The target is a Knr4/Smi1-like domain-containing protein from Actinomycetes, and the sequence used may represent a single domain. Its binding site combines a helical surface, several strand residues and neighbouring loops, mixing nonpolar side chains with charged, mostly acidic ones.

Target sequence: MLDELEEALPALRAHRRSDLPPVDWAFIEREVGCAFPADFVELSTYYPPFVLDEFLSVHVPEAGRERNFVSGIRQMTGTLTSLRDDGMSHGHVPSPEPGGLVPWGDSCDGDDFYWRTGGDGPDDWTVLVAGRNDDWCEFRGSLTQYLAGLVKGTVAPDGLPPDFPVDNPTVETN

The starting design is a 66-residue minibinder that meets this site with two helices.

Starting sequence: SKENMTPKEQKEMKKIVIAILDELEKIKFKLRWLQFNVDLGPEDEKTVLDAVVAIKKLIFRLQKMI

Predicted structure:
């Protein structure tokens, strides 16, 4: 599942680890209240959390820091709930409401990145971008397809700066 | 309001508001870093959550000025 992303983004592949301890996904899923897409679980197997192009933070959970991941997800969800209650979320709702959003990333420009839940399970989830300029845009594919497409230029950066990402973007980890 | 400003004042106001919006987003990004990277206690989590929400709502209102 990661092959397309790793081929598109050599800077990410350079950080690939085979020695990461396993993330406690049972704990995360119990605390968040949902399962997660298989491509994101696989991403956590080989990569720590990372920042694409000094811009997009992808909040990959780490073994031993599952509580930090859960806390961050809950807080982003709480922010979305507050926006929804004030009519500022364009009709999007937090998970576990039907079709609700689960966060996975944010940018230094104030964009928030979610999965839009639905379909026959987490592998059918799509990407929803809540752009800084109040442009809420959906990509009908997986998180790893979205990232690969942005880097390859086959997915337009809707809701994001038009020059993101640069050619051969950097990837930073802690 | 816009009706009481000259075109020069409107342009300068827009420039300043855009600069303020950029700084608010930078602050929000740092607060988000705390949310994912620091073991905050319940009171500190609420403080950070409330701050992020307040900043997003302020950004929304300021954007309407321009």
């Amino acid at each position: 599942m990661l092959d397309e992303l790793e081929e598109a983004l050599p800077a990410l592949r350079a950080h690939r680890r085979s020695d990461l301890p396993p993330v406690d996904w049972a704990f995360i899923e119990r605390e968040v209240g949902c399962a997660f897409p298989a491509d994101f679980v696989e991403l956590s197997t080989y990569y720590p959390p990372f920042v694409l192009d000094e811009f997009l933070s992808v909040h990959v959970p780490e073994a031993g820091r599952e509580r930090n991941f859960v806390s961050g997800i809950r807080q982003m969800t709480g922010t979305l709930t507050s926006l929804r209650d004030d009519g500022m979320s364009h009709g999007h709702v937090p998970s576990p409401e039907p079709g609700g959003l689960v966060p996975w990333g944010d940018s230094c420009d104030g964009d928030d990145f979610y999965w839009r839940t639905g379909g026959d399970g987490p592998d059918d989830w799509t990407v929803l971008v809540a752009g800084r300029n109040d442009d809420w845009c959906e990509f009908r594919g997986s998180l790893t397809q979205y990232l690969a497409g942005l880097v390859k230029g086959t997915v337009a950066p809707d809701g994001l700066p038009p020059d993101f990402p640069v050619d051969n973007p950097t990837v930073e980890t802690n | 309001s816009k009706e009481n400003m000259t075109p020069k004042e409107q342009k300068e106001m827009k420039k300043i508001v855009i600069a303020i919006l950029d700084e608010l987003e930078k602050i929000k990004f740092k607060l988000r870093w705390l949310q994912f990277n620091v073991d905050l206690g319940p009171e500190d989590e609420k403080t950070v959550l409330d701050a992020v929400v307040a900043i997003k709502k302020l950004i929304f209102r300021l954007q309407k000025m321009i």

All structures and binding outcomes described here come from computation, not experiment. Each mutant carries one swap in the binder and is compared with the template, meaning the best design so far.

When it comes to I18W, predicted binding stays about where it was. This helix 1 position only grazes target R132 as either isoleucine or tryptophan, so the larger ring appears to find nothing more to grip. The starting design remains the template.

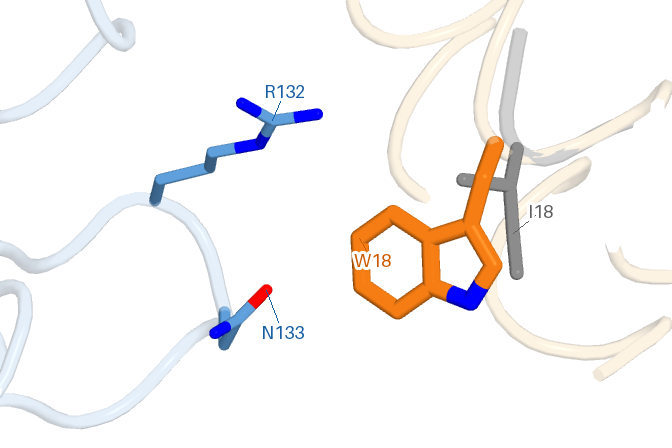
I18W beside target R132 and N133, with the old side chain in gray, the new one in orange and target residues in blue. The close-ups each come from a single predicted structure, whose polar contacts are dashed; the discussion ignores those that don't recur across predictions.

Consider F36W. It greatly helps predicted binding. The phenylalanine on helix 1 rests against target H59, G72, I73 and M76; tryptophan keeps these partners and also reaches target F69. The backbone of binder N37 gains a hydrogen bond to target N68, although binder K28, R32 and Q35 lose polar contacts. The larger indole probably fills this mostly nonpolar pocket more completely. This mutant becomes the template.

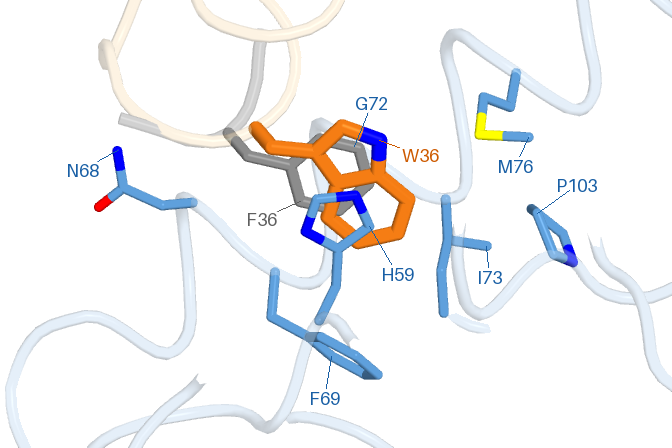
F36W among target H59, N68, F69, G72, I73, M76 and P103.

Relative to the template, N37W greatly weakens the modelled association. The asparagine's backbone hydrogen bonds to target R65 and N68 give way to a glancing contact with R65. Next door, binder W36 loses its packing against target G72 and I73, suggesting that the added bulk unseats it despite new polar contacts from binder R32 and Q35.

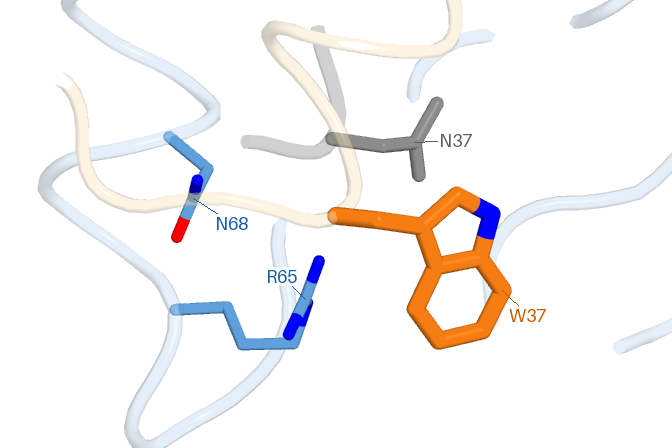
N37W with target R65 and N68.

As for K57A, computed binding is about unchanged. The helix 2 lysine forms a hydrogen bond with target S82 and a salt bridge with D86, and lies against M88; alanine has no stable contact. The binder shifts, bringing its F29 against target F55 and S57 and its E25 against target G110, which may offset the loss. The template keeps K57.

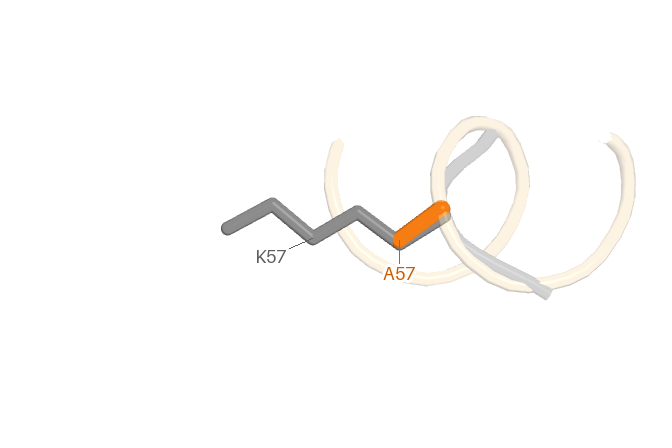
K57A, with the old binder laid onto the new pose and no target residue close enough to be drawn.

Take E45N. It makes little difference to predicted binding. Glutamate on helix 2 hydrogen-bonds to target S71 and leans on Q75. Asparagine drops the S71 bond but stays against Q75 and adds a backbone hydrogen bond to it, plausibly an even trade.

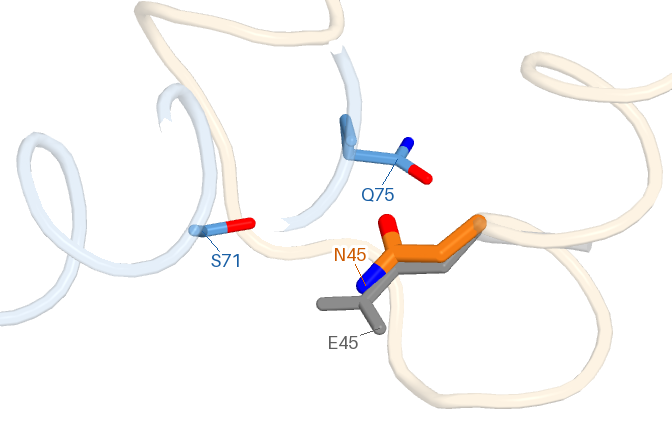
E45N with target S71 and Q75.

Compared with the template, W36T sharply weakens the predicted association. Tryptophan contacts target H59, F69, G72, I73 and M76, whereas the threonine mutant cannot be placed reliably on the target. A short, polar side chain presumably leaves too much of the pocket empty.

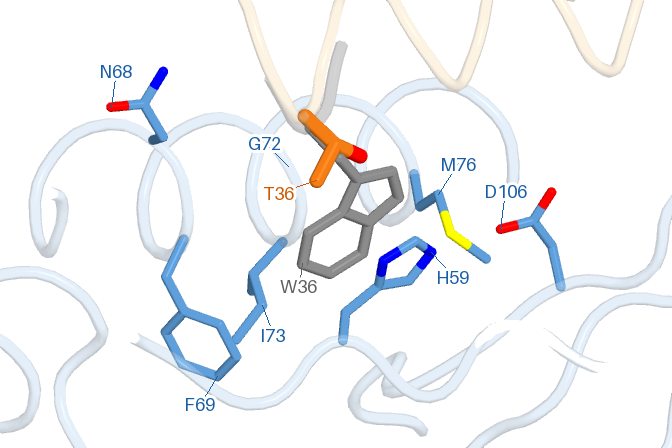
W36T laid onto the template's pose, with target H59, N68, F69, G72, I73, M76 and D106.

When it comes to K56R, expected binding holds roughly steady. Both lysine and arginine extend from helix 2 to touch target L83 and pair with target D112. A long, positively charged side chain seems to serve in either form, and the lysine is retained.

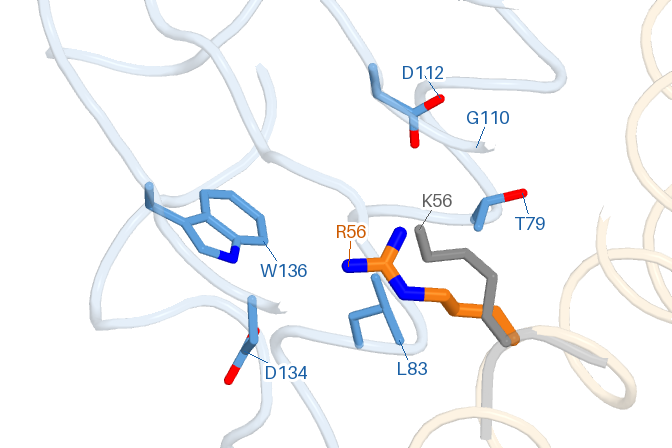
K56R with target T79, L83, G110, D112, D134 and W136.

Consider W36A. It severely hurts predicted binding. A methyl group replaces the ring that spans the pocket around target F69 and M76, and no dependable binding arrangement emerges. Since nonpolar alanine fails as threonine does, lost size is a likelier cause than added polarity.

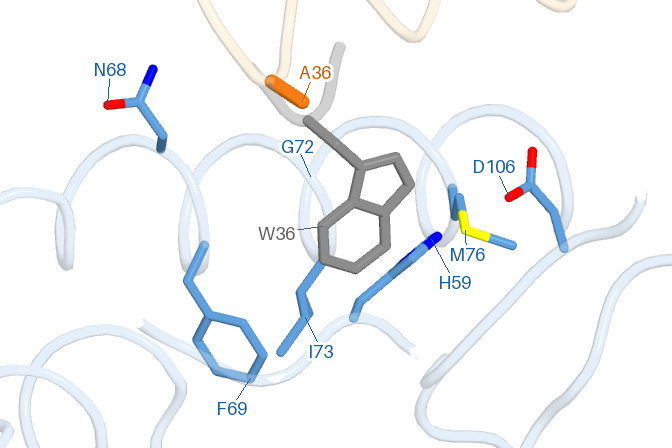
W36A with target H59, N68, F69, G72, I73, M76 and D106.

Relative to the template, F29E weakens the computed association. Phenylalanine on helix 1 covers target S107 and C108, while glutamate keeps only C108. Losing the flat ring probably costs packing, and a negative charge may also be unwelcome along this acidic stretch.

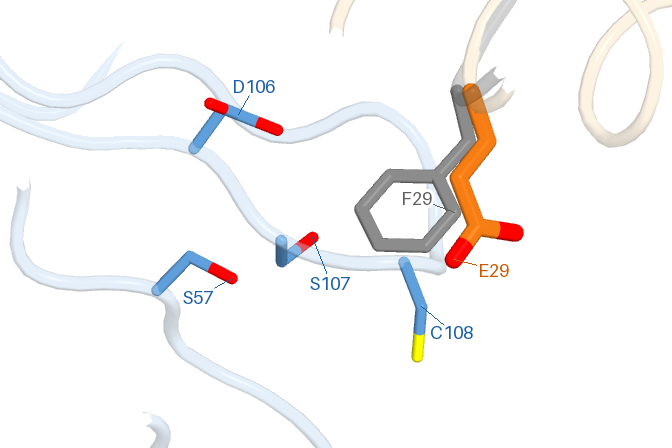
F29E with target S57, D106, S107 and C108.

With F29L, predicted binding gets worse. Leucine likewise retains target C108 and loses S107. Because it is uncharged, charge alone cannot account for both mutants, and the reach and shape of the aromatic ring appear to matter.

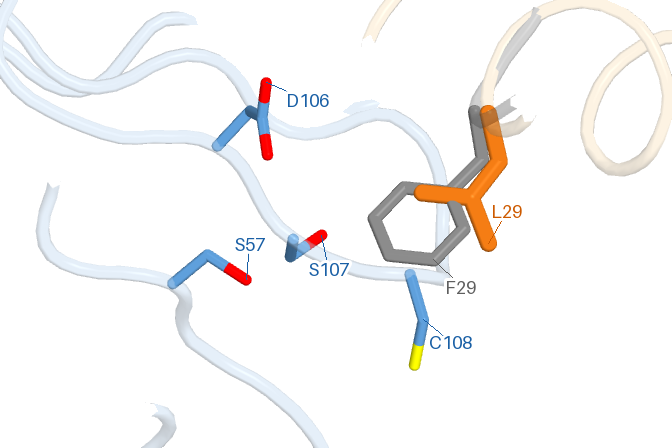
F29L with target S57, D106, S107 and C108.

Take E25G. It helps modelled binding. Glutamate on helix 1 presses against target D109, another acid, whereas glycine only skims target S107 through G110. Binder K26 now makes a backbone-to-backbone hydrogen bond with target C108, and binder L21 meets target R132. Removing the side chain probably lets the helix settle closer to this loop. There are apparent costs: binder D22 nears the like-charged target D109, and binder Q63 loses its hydrogen bond to the target R132 backbone. E25G joins F36W in the template.

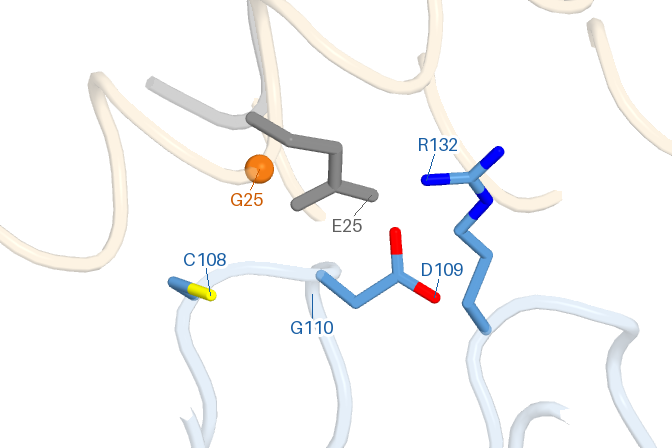
E25G with target C108, D109, G110 and R132.

Against this template, G25W greatly weakens the predicted association. Tryptophan packs against target D109, G110 and R132, making more direct contact than glycine. However, binder K26 loses its backbone bond to target C108, and binder L21 leaves target R132. The ring seems to act as a wedge between helix and loop.

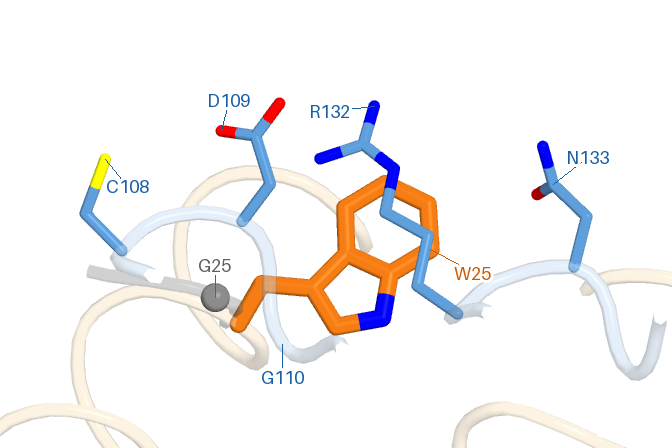
G25W with target C108, D109, G110, R132 and N133.

When it comes to K28R, computed binding declines. The helix 1 lysine lies against target G110, hydrogen-bonds to the D111 backbone and forms a salt bridge with D112. Arginine keeps only the salt bridge, and binder F60 loses contact with target L83 and W136. The broader charged group may fit poorly here, though the lost contacts do not establish the cause.

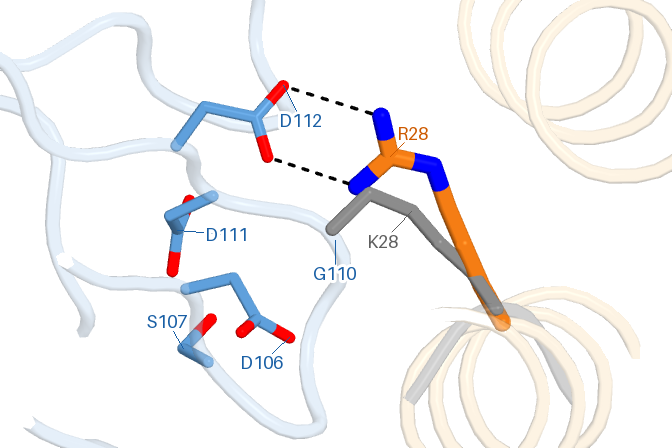
K28R with target D106, S107, G110, D111 and D112.

Consider K57V. It substantially hurts predicted binding. Lysine bonds to target S82, pairs with D86 and lies along L83 and M88; valine merely brushes the last three. Binder K28 and R32 also lose contacts. Alanine is tolerated on the earlier template, so losing lysine may not fully explain this large drop. Valine's branched shape, less suited to helices, or the changed template could contribute.

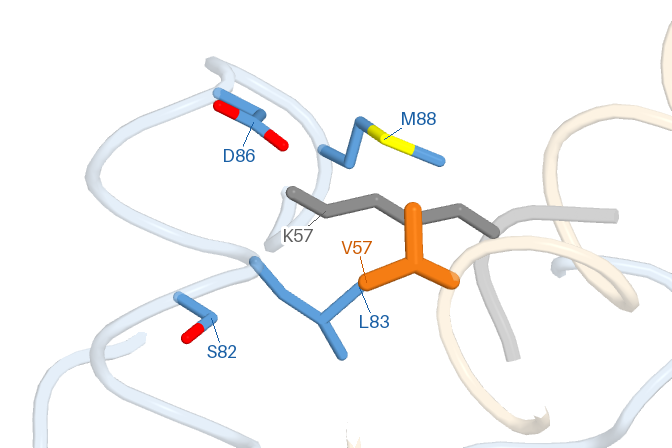
K57V with target S82, L83, D86 and M88.

Relative to the template, E45K leaves the modelled association much the same. Lysine gives up the hydrogen bond to target S71 but still rests on Q75. Both partners are uncharged, which may explain why reversing the charge matters so little.

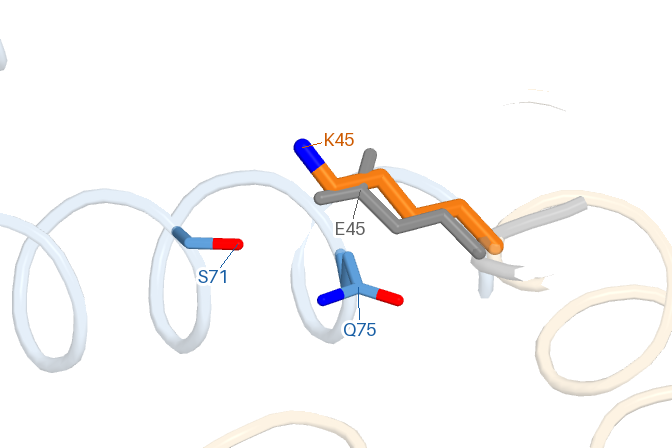
E45K with target S71 and Q75.

As for K28S, predicted binding stays roughly level. Serine makes only faint contact with target S107 and G110, forgoing lysine's bonds to target D111 and D112. Binder F60 again loses target L83 and W136. These contacts therefore look dispensable, and the arginine penalty more likely reflects accommodating that larger group.

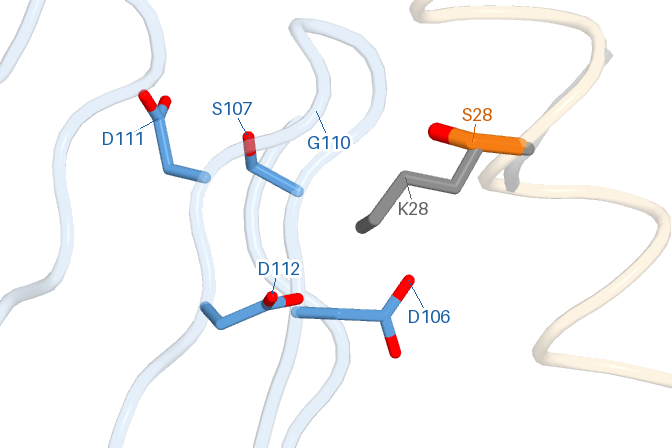
K28S with target D106, S107, G110, D111 and D112.

Take K57R. It scarcely changes expected binding. Arginine loses lysine's contacts with target S82 and L83 but preserves the D86 salt bridge and M88 packing, which appears sufficient. The swap is not carried forward.

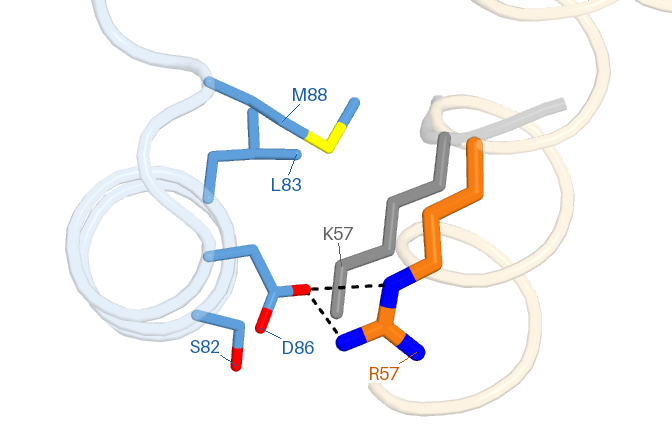
K57R with target S82, L83, D86 and M88.

The best design in the series carries F36W and E25G. It is predicted to bind far better than the starting design, and its interface is modelled with confidence.

Final sequence: SKENMTPKEQKEMKKIVIAILDELGKIKFKLRWLQWNVDLGPEDEKTVLDAVVAIKKLIFRLQKMI

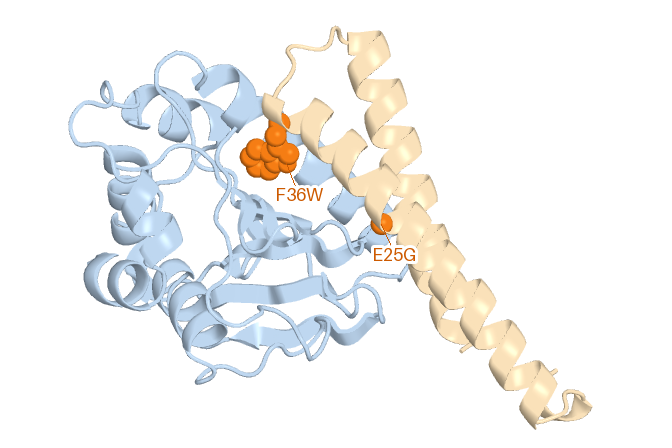
The final complex, with the target in pale blue, the binder in pale orange and the swapped positions, E25G and F36W, as orange spheres.

The predictions favor, above all, a large aromatic side chain at binder position 36, with tryptophan best of those tried against target H59, F69, G72, I73 and M76. Along the same helix they favor phenylalanine at 29, over target S107 and C108, and glycine at 25, apparently because it lets the backbones meet. On helix 2, either lysine or arginine at 56 and 57 pairs with target D112 and D86, respectively, although alanine at 57 is tolerated in a shifted pose. Binder positions 18 and 45 accept the swaps tried, and 28 accepts lysine or serine. The computed results argue against small residues at 36, tryptophan at 25 or 37, leucine or glutamate at 29, arginine at 28 and valine at 57.